The starting design was a 113-residue nanobody, modelled with its CDR loops and part of its framework resting against helices and loops of the PTS sugar transporter subunit IIA from Vagococcus fluvialis. Nothing was measured in the laboratory, and every structure and change in binding described here was computed.

Target sequence: MEIPTMTTQEEVVETEVVTESAHVSFDISSVATGTLIPIEEVEDDVFSQKMMGEGFAVNPDENKEVVSPVSGVVTSVFPSLHAIGLETAEGLEVLVHMGLDTVQMKEKAFDVKVAVGETVEQGQLLAHANWDLVVSENKGTTIVVVFTNSQKTESFTLNHTGAVNLGDKVGTIKM

Starting nanobody sequence: QVQLQESGGGLVQAGGSLRLSCAASGNIDDLPVMGWYRQAPGKEREFVAAINLNGKTVYADSVKGRFTISRDNAKNTVYLQMNSLKPEDTAVYYCASDGKRYWGQGTQVTVSS

In silico complex, binder last:
């Protein structure tokens, strides 16, 4: 009777790698359909210089849907409805910031579909955005995703830039 | 809940200096970025400077080399040292935090020729 045991070399190597990196890893997904860019390319110095933490951004196409990049709990919805805070089970704090300088808009461009305390799944609808209204008030439409406690993570790796659909896996957090 | 209170504004001659303070009446340890914005009459509010918990700073090009932002977490206070002031710096200056979630009421800075 063969009891399937992993080969000693593979088991030892895999165990040492897994044990030495005994951190929780999980995927991050795109919040919108459009063009994904590294956070350094955002046209806002606070975001692009990572003052708010590691992250990425998406320049959305005409699609109005903004979805959650993670599974977690909604921790905040900003009064101007332009930003939504989330916290994952692993303790990652995520801010989804819709547009640039959109807190200053005269009319509300975002119809937030979630409430503080709600549990959301990765890819779940967070908001509908009126990008035409954002443009009409001369604001940027870039959606910025920042990990506001990223100093507590071991790493964030962005695996994709360019064309993306909402919900596509685009990076990995290692806690 | 954080409340922000600016002070230190006033009238100053061109070339002069002012130091603005922003006192927070709550715990700012959870606020990774504090910053200053300004709004001149008839213009949109614009970014001036920001500082994060690690002391990294960012400045608008128009103030780089003249303004210095700092923070004293023990005093829950952020400062803006403004040197070599120009009439173009005339504005209401606002303190802001947490992705611009919390704003103070503003302090007037007027730079005369």
């Amino acid at each position: 009777m063969e009891i399937p045991t992993m080969t000693t070399q593979e088991e030892v190597v895999e165990t040492e790698v897994v044990t030495e990196s005994a951190h929780v890893s999980f995927d991050i997904s795109s919040v919108a359909t459009g063009t994904l860019i590294p956070i350094e390319e955002v046209e806002d110095d606070v975001f692009s210089q990572k003052m708010m933490g590691e992250g990425f951004a998406v320049n959305p196409d005409e699609n109005k849907e903004v979805v959650s990049p993670v599974s977690g709990v909604v921790t905040s919805v900003f009064p101007s409805l332009h930003a939504i805070g989330l916290e994952t089970a692993e303790g990652l704090e995520v801010l989804v910031h819709m547009g640039l300088d959109t807190v200053q808009m005269k009319e509300k461009a975002f119809d937030v579909k979630v409430a503080v305390g709600e549990t959301v799944e990765q890819g779940q609808l967070l908001a509908h955005a009126n990008w035409d209204l954002v443009v009409s008030e001369n604001k940027g439409t870039t959606i910025v995703v920042v990990f506001t406690n990223s100093q507590k993570t071991e790493s964030f790796t962005l695996n994709h830039t360019g064309a993306v659909n909402l919900g596509d896996k685009v990076g990995t957090i290692k806690m | 809940q954080v409340q922000l209170q600016e002070s230190g504004g006033g009238l100053v001659q061109a070339g002069g200096s002012l130091r603005l303070s922003c006192a927070a009446s709550g715990n700012i340890d959870d606020l990774p970025v504090m910053g200053w914005y300004r709004q001149a009459p008839g213009k949109e509010r614009e970014f001036v400077a920001a500082i994060n918990l690690n002391g990294k700073t960012v400045y608008a090009d128009s103030v780089k080399g003249r303004f210095t932002i700092s923070r004293d977490n023990a005093k829950n206070t952020v400062y803006l040292q403004m040197n070599s002031l120009k009439p173009e710096d005339t504005a209401v200056y606002y303190c802001a935090s947490d992705g611009k979630r919390y704003w103070g009421q503003g302090t007037q800075v007027t730079v005369s020729s």

Residues are numbered sequentially along each chain, not by an antibody scheme. The interface centred on the target's Met51, which was surrounded by the binder's Val33 from CDR1 and Asn52, Lys56 and Val58 from CDR2. In CDR3, Lys100 formed a salt bridge with target Asp101, and Arg101 lay against target Phe78. From the framework, Phe47 met target Val46 and Glu44 paired with target Lys139. Each trial applied substitutions to the best design so far, called the reference, and was judged against it.

With N52E+Y59N, the first trial, predicted affinity for the target fell. Binder Asn52 had rested on target Met51, whereas Tyr59, also in CDR2, had made no consistent contact. The variant could not be placed reliably on the target. A negative charge beside methionine may have been costly, but the effects of the two substitutions could not be separated.

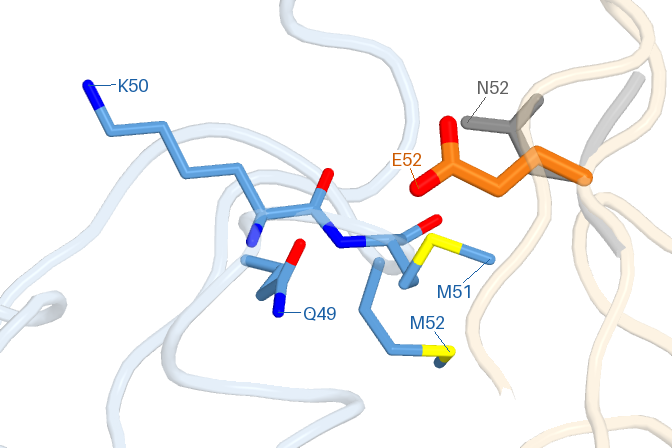
N52E overlaid on the reference pose, with the old side chain in gray, the new one in orange and target Gln49, Lys50, Met51 and Met52 in blue. Throughout, dashed lines are the polar contacts of just the one model drawn; the text goes by what most predictions agree on, which may be fewer bonds.

For N52Y, the model reported severely impaired binding. A small amide against target Met51 became a large aromatic ring, and no dependable pose emerged. Aromatic rings often pair well with methionine, so the result suggested a lack of room at this position.

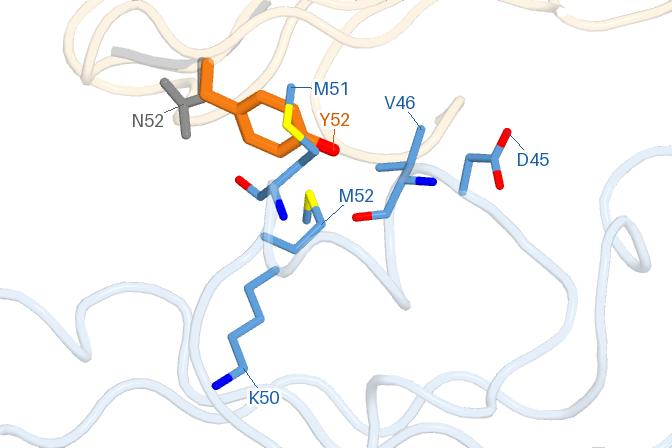
N52Y overlaid on the reference pose, near target Asp45, Val46, Met51 and Met52.

After D98G, affinity was expected to stay about the same. Asp98 in CDR3 had only grazed target Phe78, and glycine made no lasting contact. Elsewhere, binder Val33 reached target Val46, binder Asn52 hydrogen-bonded to the backbone of target Met51, and binder Arg101 moved from target Phe78 to Val103. The framework lost its contacts with target Lys139 and Val46, so gains and losses may have cancelled. The substitution was not kept.

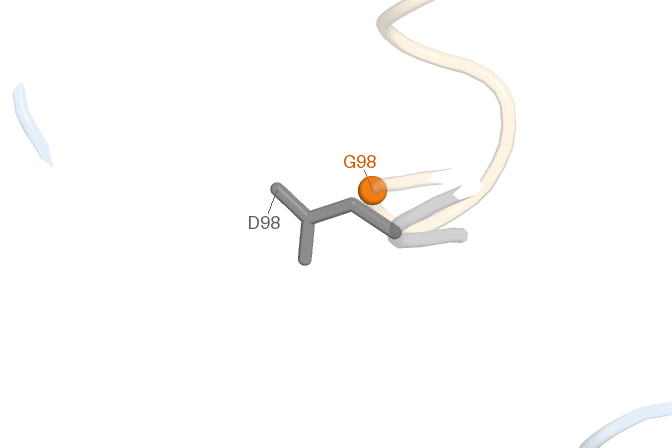
D98G, with the earlier binder overlaid on the new pose and no target residue near enough to be drawn.

With V33K, computed affinity dropped sharply. The CDR1 valine had nestled against target Met51 and Met52, whereas the lysine variant had no trustworthy placement. Burying a charge without a partner is expensive, and a long, charged side chain probably suited this nonpolar patch poorly.

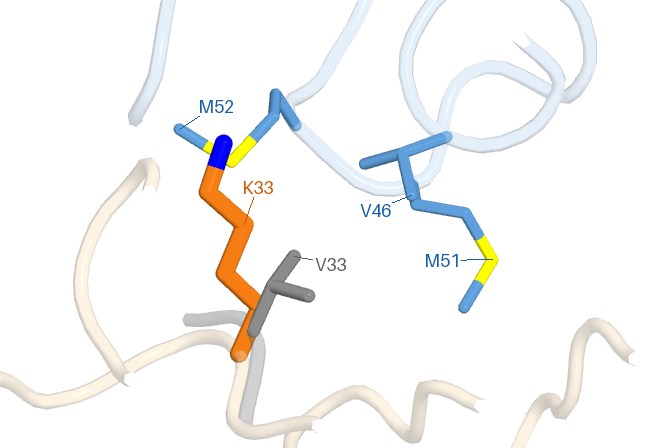
V33K overlaid on the reference pose, beside target Val46, Met51 and Met52.

The prediction for V33T was essentially unaltered binding. Threonine only brushed target Val46, Met51 and Met52, where valine had sat firmly against the methionines. The two side chains have nearly the same size and branched shape, which may explain why a hydroxyl was tolerated. The reference kept valine.

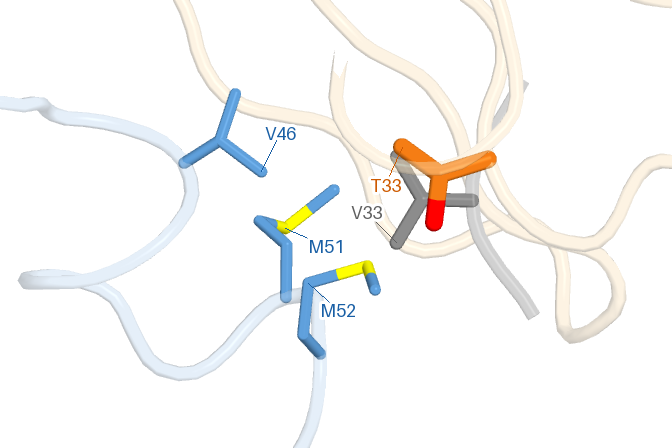
V33T beside target Val46, Met51 and Met52.

Following N52F, affinity was expected to decrease greatly. The asparagine's contact with target Met51 again gave way to an uncertain pose. Because phenylalanine lacks tyrosine's hydroxyl, the shared ring was the likelier problem. Every replacement tried here, glutamate included, was larger than asparagine and removed its amide, so either size or hydrogen bonding could have mattered.

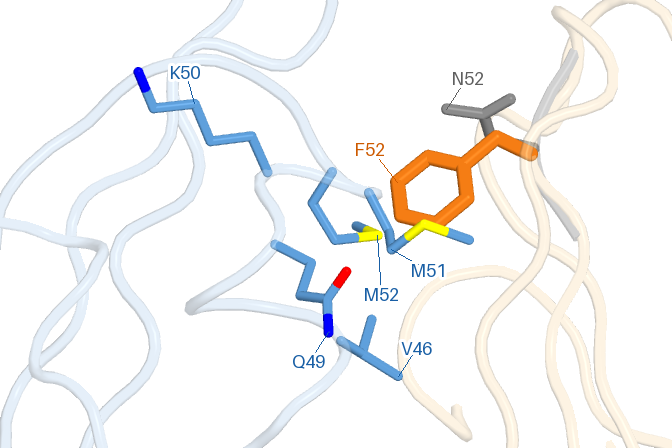
N52F overlaid on the reference pose, near target Val46, Gln49, Met51 and Met52.

With R101Y, modelled affinity stayed roughly where it was. The CDR3 arginine had leaned on target Phe78, and tyrosine covered both Phe78 and Pro79. An aromatic ring is a natural partner for those residues, yet the wider contact brought no evident advantage, and arginine was retained.

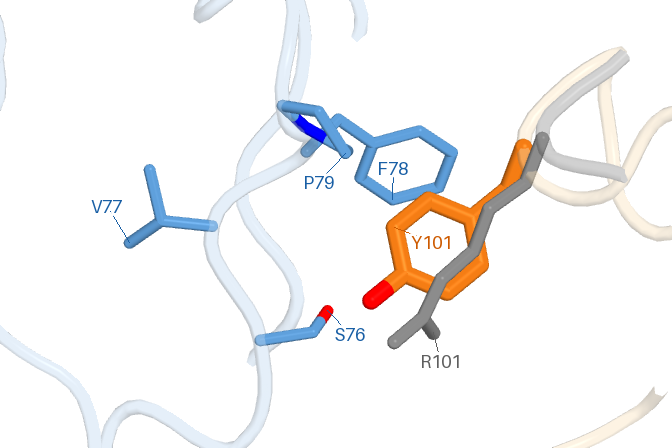
R101Y beside target Ser76, Val77, Phe78 and Pro79.

For T57P, the model indicated impaired binding. Thr57 in CDR2 had made only glancing contact with target Met51, but the variant yielded no reliable pose. So small a contact hardly explained the loss. Proline removes a backbone hydrogen-bond donor and restricts the chain, which may have disturbed the binder's neighbouring Lys56 and Val58.

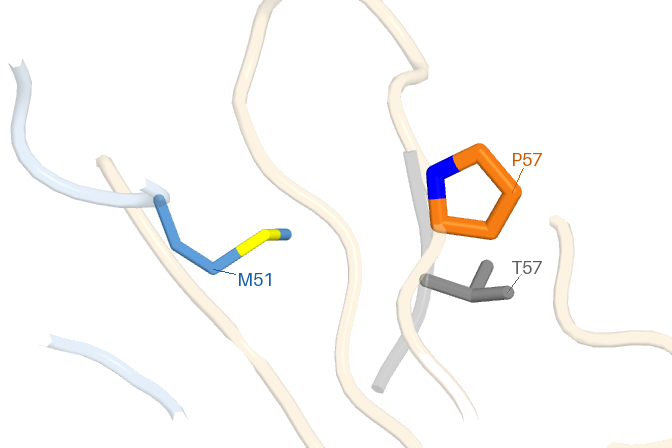
T57P beside target Met51.

After V33I, affinity was predicted to decrease. Isoleucine preserved the nonpolar character of the valine that lay on target Met51 and Met52, yet the complex could no longer be modelled with confidence. Taken with the threonine and lysine variants, this suggested that binder position 33 was limited by size, with little space for even one more carbon. The starting design remained the reference.

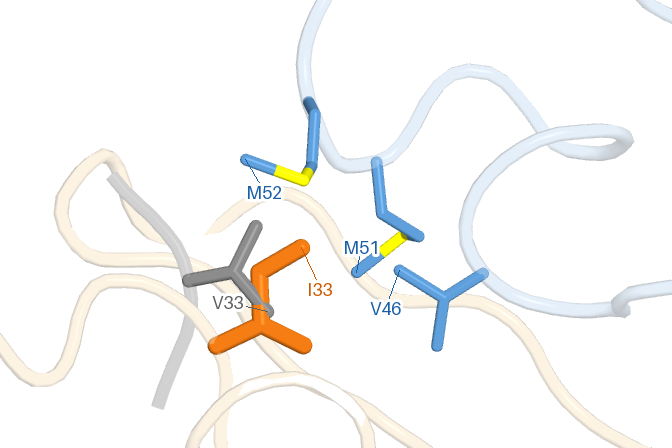
V33I beside target Val46, Met51 and Met52.

With P32V, predicted affinity rose. Pro32 in CDR1 had made no persistent contact, whereas valine lightly touched target Met51, Met52 and Thr148. The gain may have come from extending the nonpolar surface over the methionines, from freeing the loop of proline's constraint, or from both. This variant became the reference.

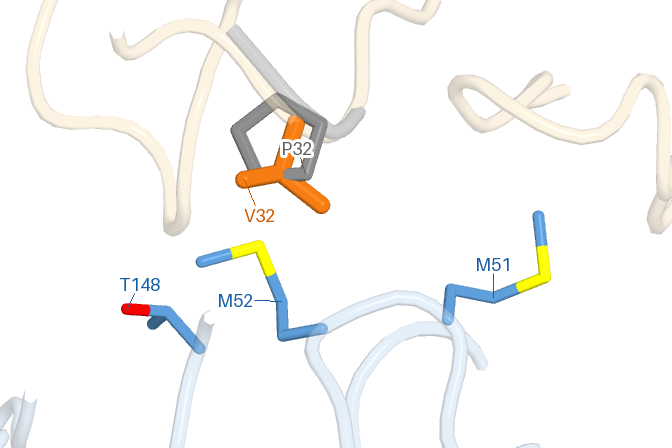
P32V beside target Met51, Met52 and Thr148.

The model returned greatly improved binding for V58A+G99P. In CDR2, alanine kept valine's contacts with target Gln49 and Met51 but gave up Asp45. In CDR3, Gly99 had skimmed target Met52, Phe78, His82 and His97, whereas proline settled against the target's helical Val46 and Phe47. Binder Val32 now pressed on target Met52 and Thr148, and binder Val33 on target Val46, although the framework salt bridge to target Lys139 disappeared.

Proline plausibly supplied a nonpolar ring for the helix while stiffening the loop. Neither substitution was tried alone, however, so the credit belonged to the pair, and both were carried forward.

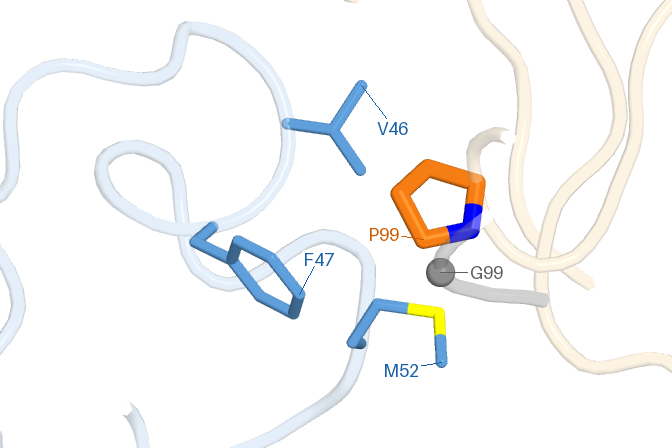
G99P beside target Val46, Phe47 and Met52.

Following K100F, affinity was expected to decline. In the reference, binder Lys100 formed salt bridges with target Asp44 and Asp101. Phenylalanine exchanged these for contact with target Phe78, while binder Val32 lost its hold on target Thr148 and binder Pro99 on target Phe47. Aromatic packing apparently could not make up for a positive charge between acidic residues, and lysine stayed.

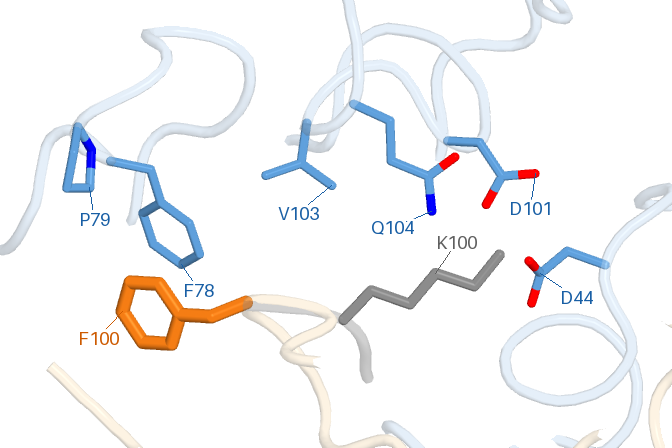
K100F among target Asp44, Phe78, Pro79, Asp101, Val103 and Gln104.

With L53R, computed affinity increased. Leu53 in CDR2 had scarcely reached target Gln151. Arginine formed a salt bridge with target Glu93 and a hydrogen bond to the backbone of target Thr148. Its length and charged, hydrogen-donating tip probably matched this polar part of the site better than leucine could. The substitution joined the reference.

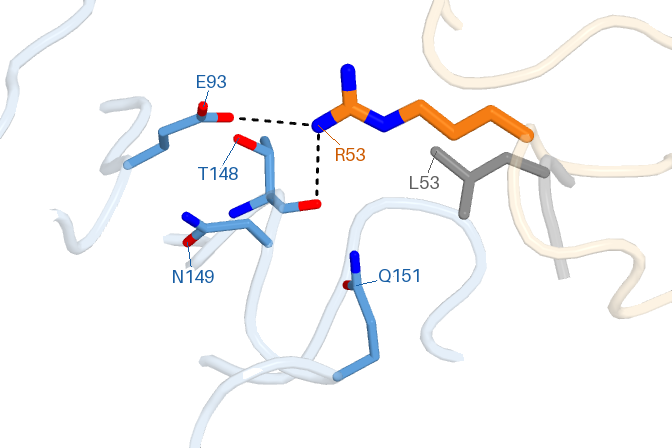
L53R beside target Glu93, Thr148, Asn149 and Gln151.

For A58I, the model showed little change in binding. Isoleucine lay against target Gln49 and Met51, just as alanine had. Binder position 58 thus seemed more tolerant of size than position 33. This also hinted, without proving it, that shrinking this side chain had not driven the gain from V58A+G99P. Alanine was retained.

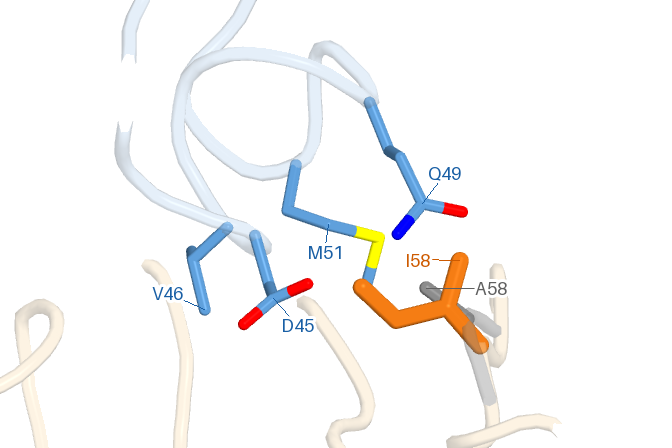
A58I beside target Asp45, Val46, Gln49 and Met51.

After R101S, affinity was predicted to increase. Serine preserved arginine's contact with target Phe78 and added a hydrogen bond to target His82. Binder Asp98 came to rest on target Met52 and binder Tyr102 on target Phe78, while binder Ala58 lost its contact with target Gln49. Since bulky tyrosine had been neutral here in an earlier reference, a small polar residue may have let CDR3 seat more closely. The substitution was kept.

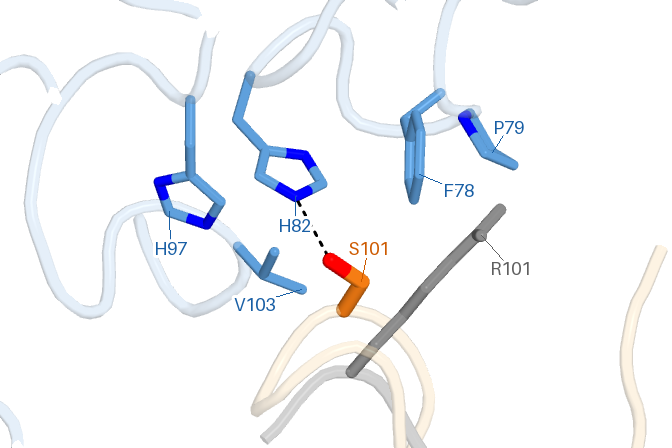
R101S among target Phe78, Pro79, His82, His97 and Val103.

The best design overall therefore carried P32V+L53R+V58A+G99P+R101S. It was predicted to bind far better than the starting nanobody, and its interface was modelled with confidence.

Final nanobody sequence: QVQLQESGGGLVQAGGSLRLSCAASGNIDDLVVMGWYRQAPGKEREFVAAINRNGKTAYADSVKGRFTISRDNAKNTVYLQMNSLKPEDTAVYYCASDPKSYWGQGTQVTVSS

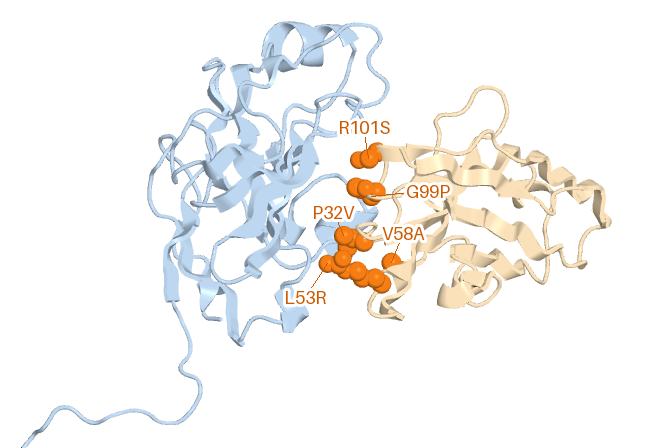
The whole final complex, with the target in pale blue, the binder in pale orange and the side chains that differ from the start as orange spheres.

The predictions favored a binder that covered the target's nonpolar patch of Val46, Phe47, Met51 and Met52 with compact side chains. The binder's Val32, Val33 and Pro99 filled this role, the proline having arrived together with Ala58, and framework Phe47 added contact with target Asp45 and Val46. Binder Asn52 and Lys56 flanked target Met51 and hydrogen-bonded to the target backbone, while position 58 accepted either alanine or isoleucine.

Around that core, the predictions favored polar residues with specific partners: Arg53 for target Glu93, Lys100 for target Asp44 and Asp101, and a small hydrogen-bonding Ser101 for target His82, with binder Tyr102 lying on target Phe78 and Pro79. They disfavored aromatic rings at binder position 52, side chains longer than valine at 33, proline at 57, and trading the charge at 100 for a nonpolar ring.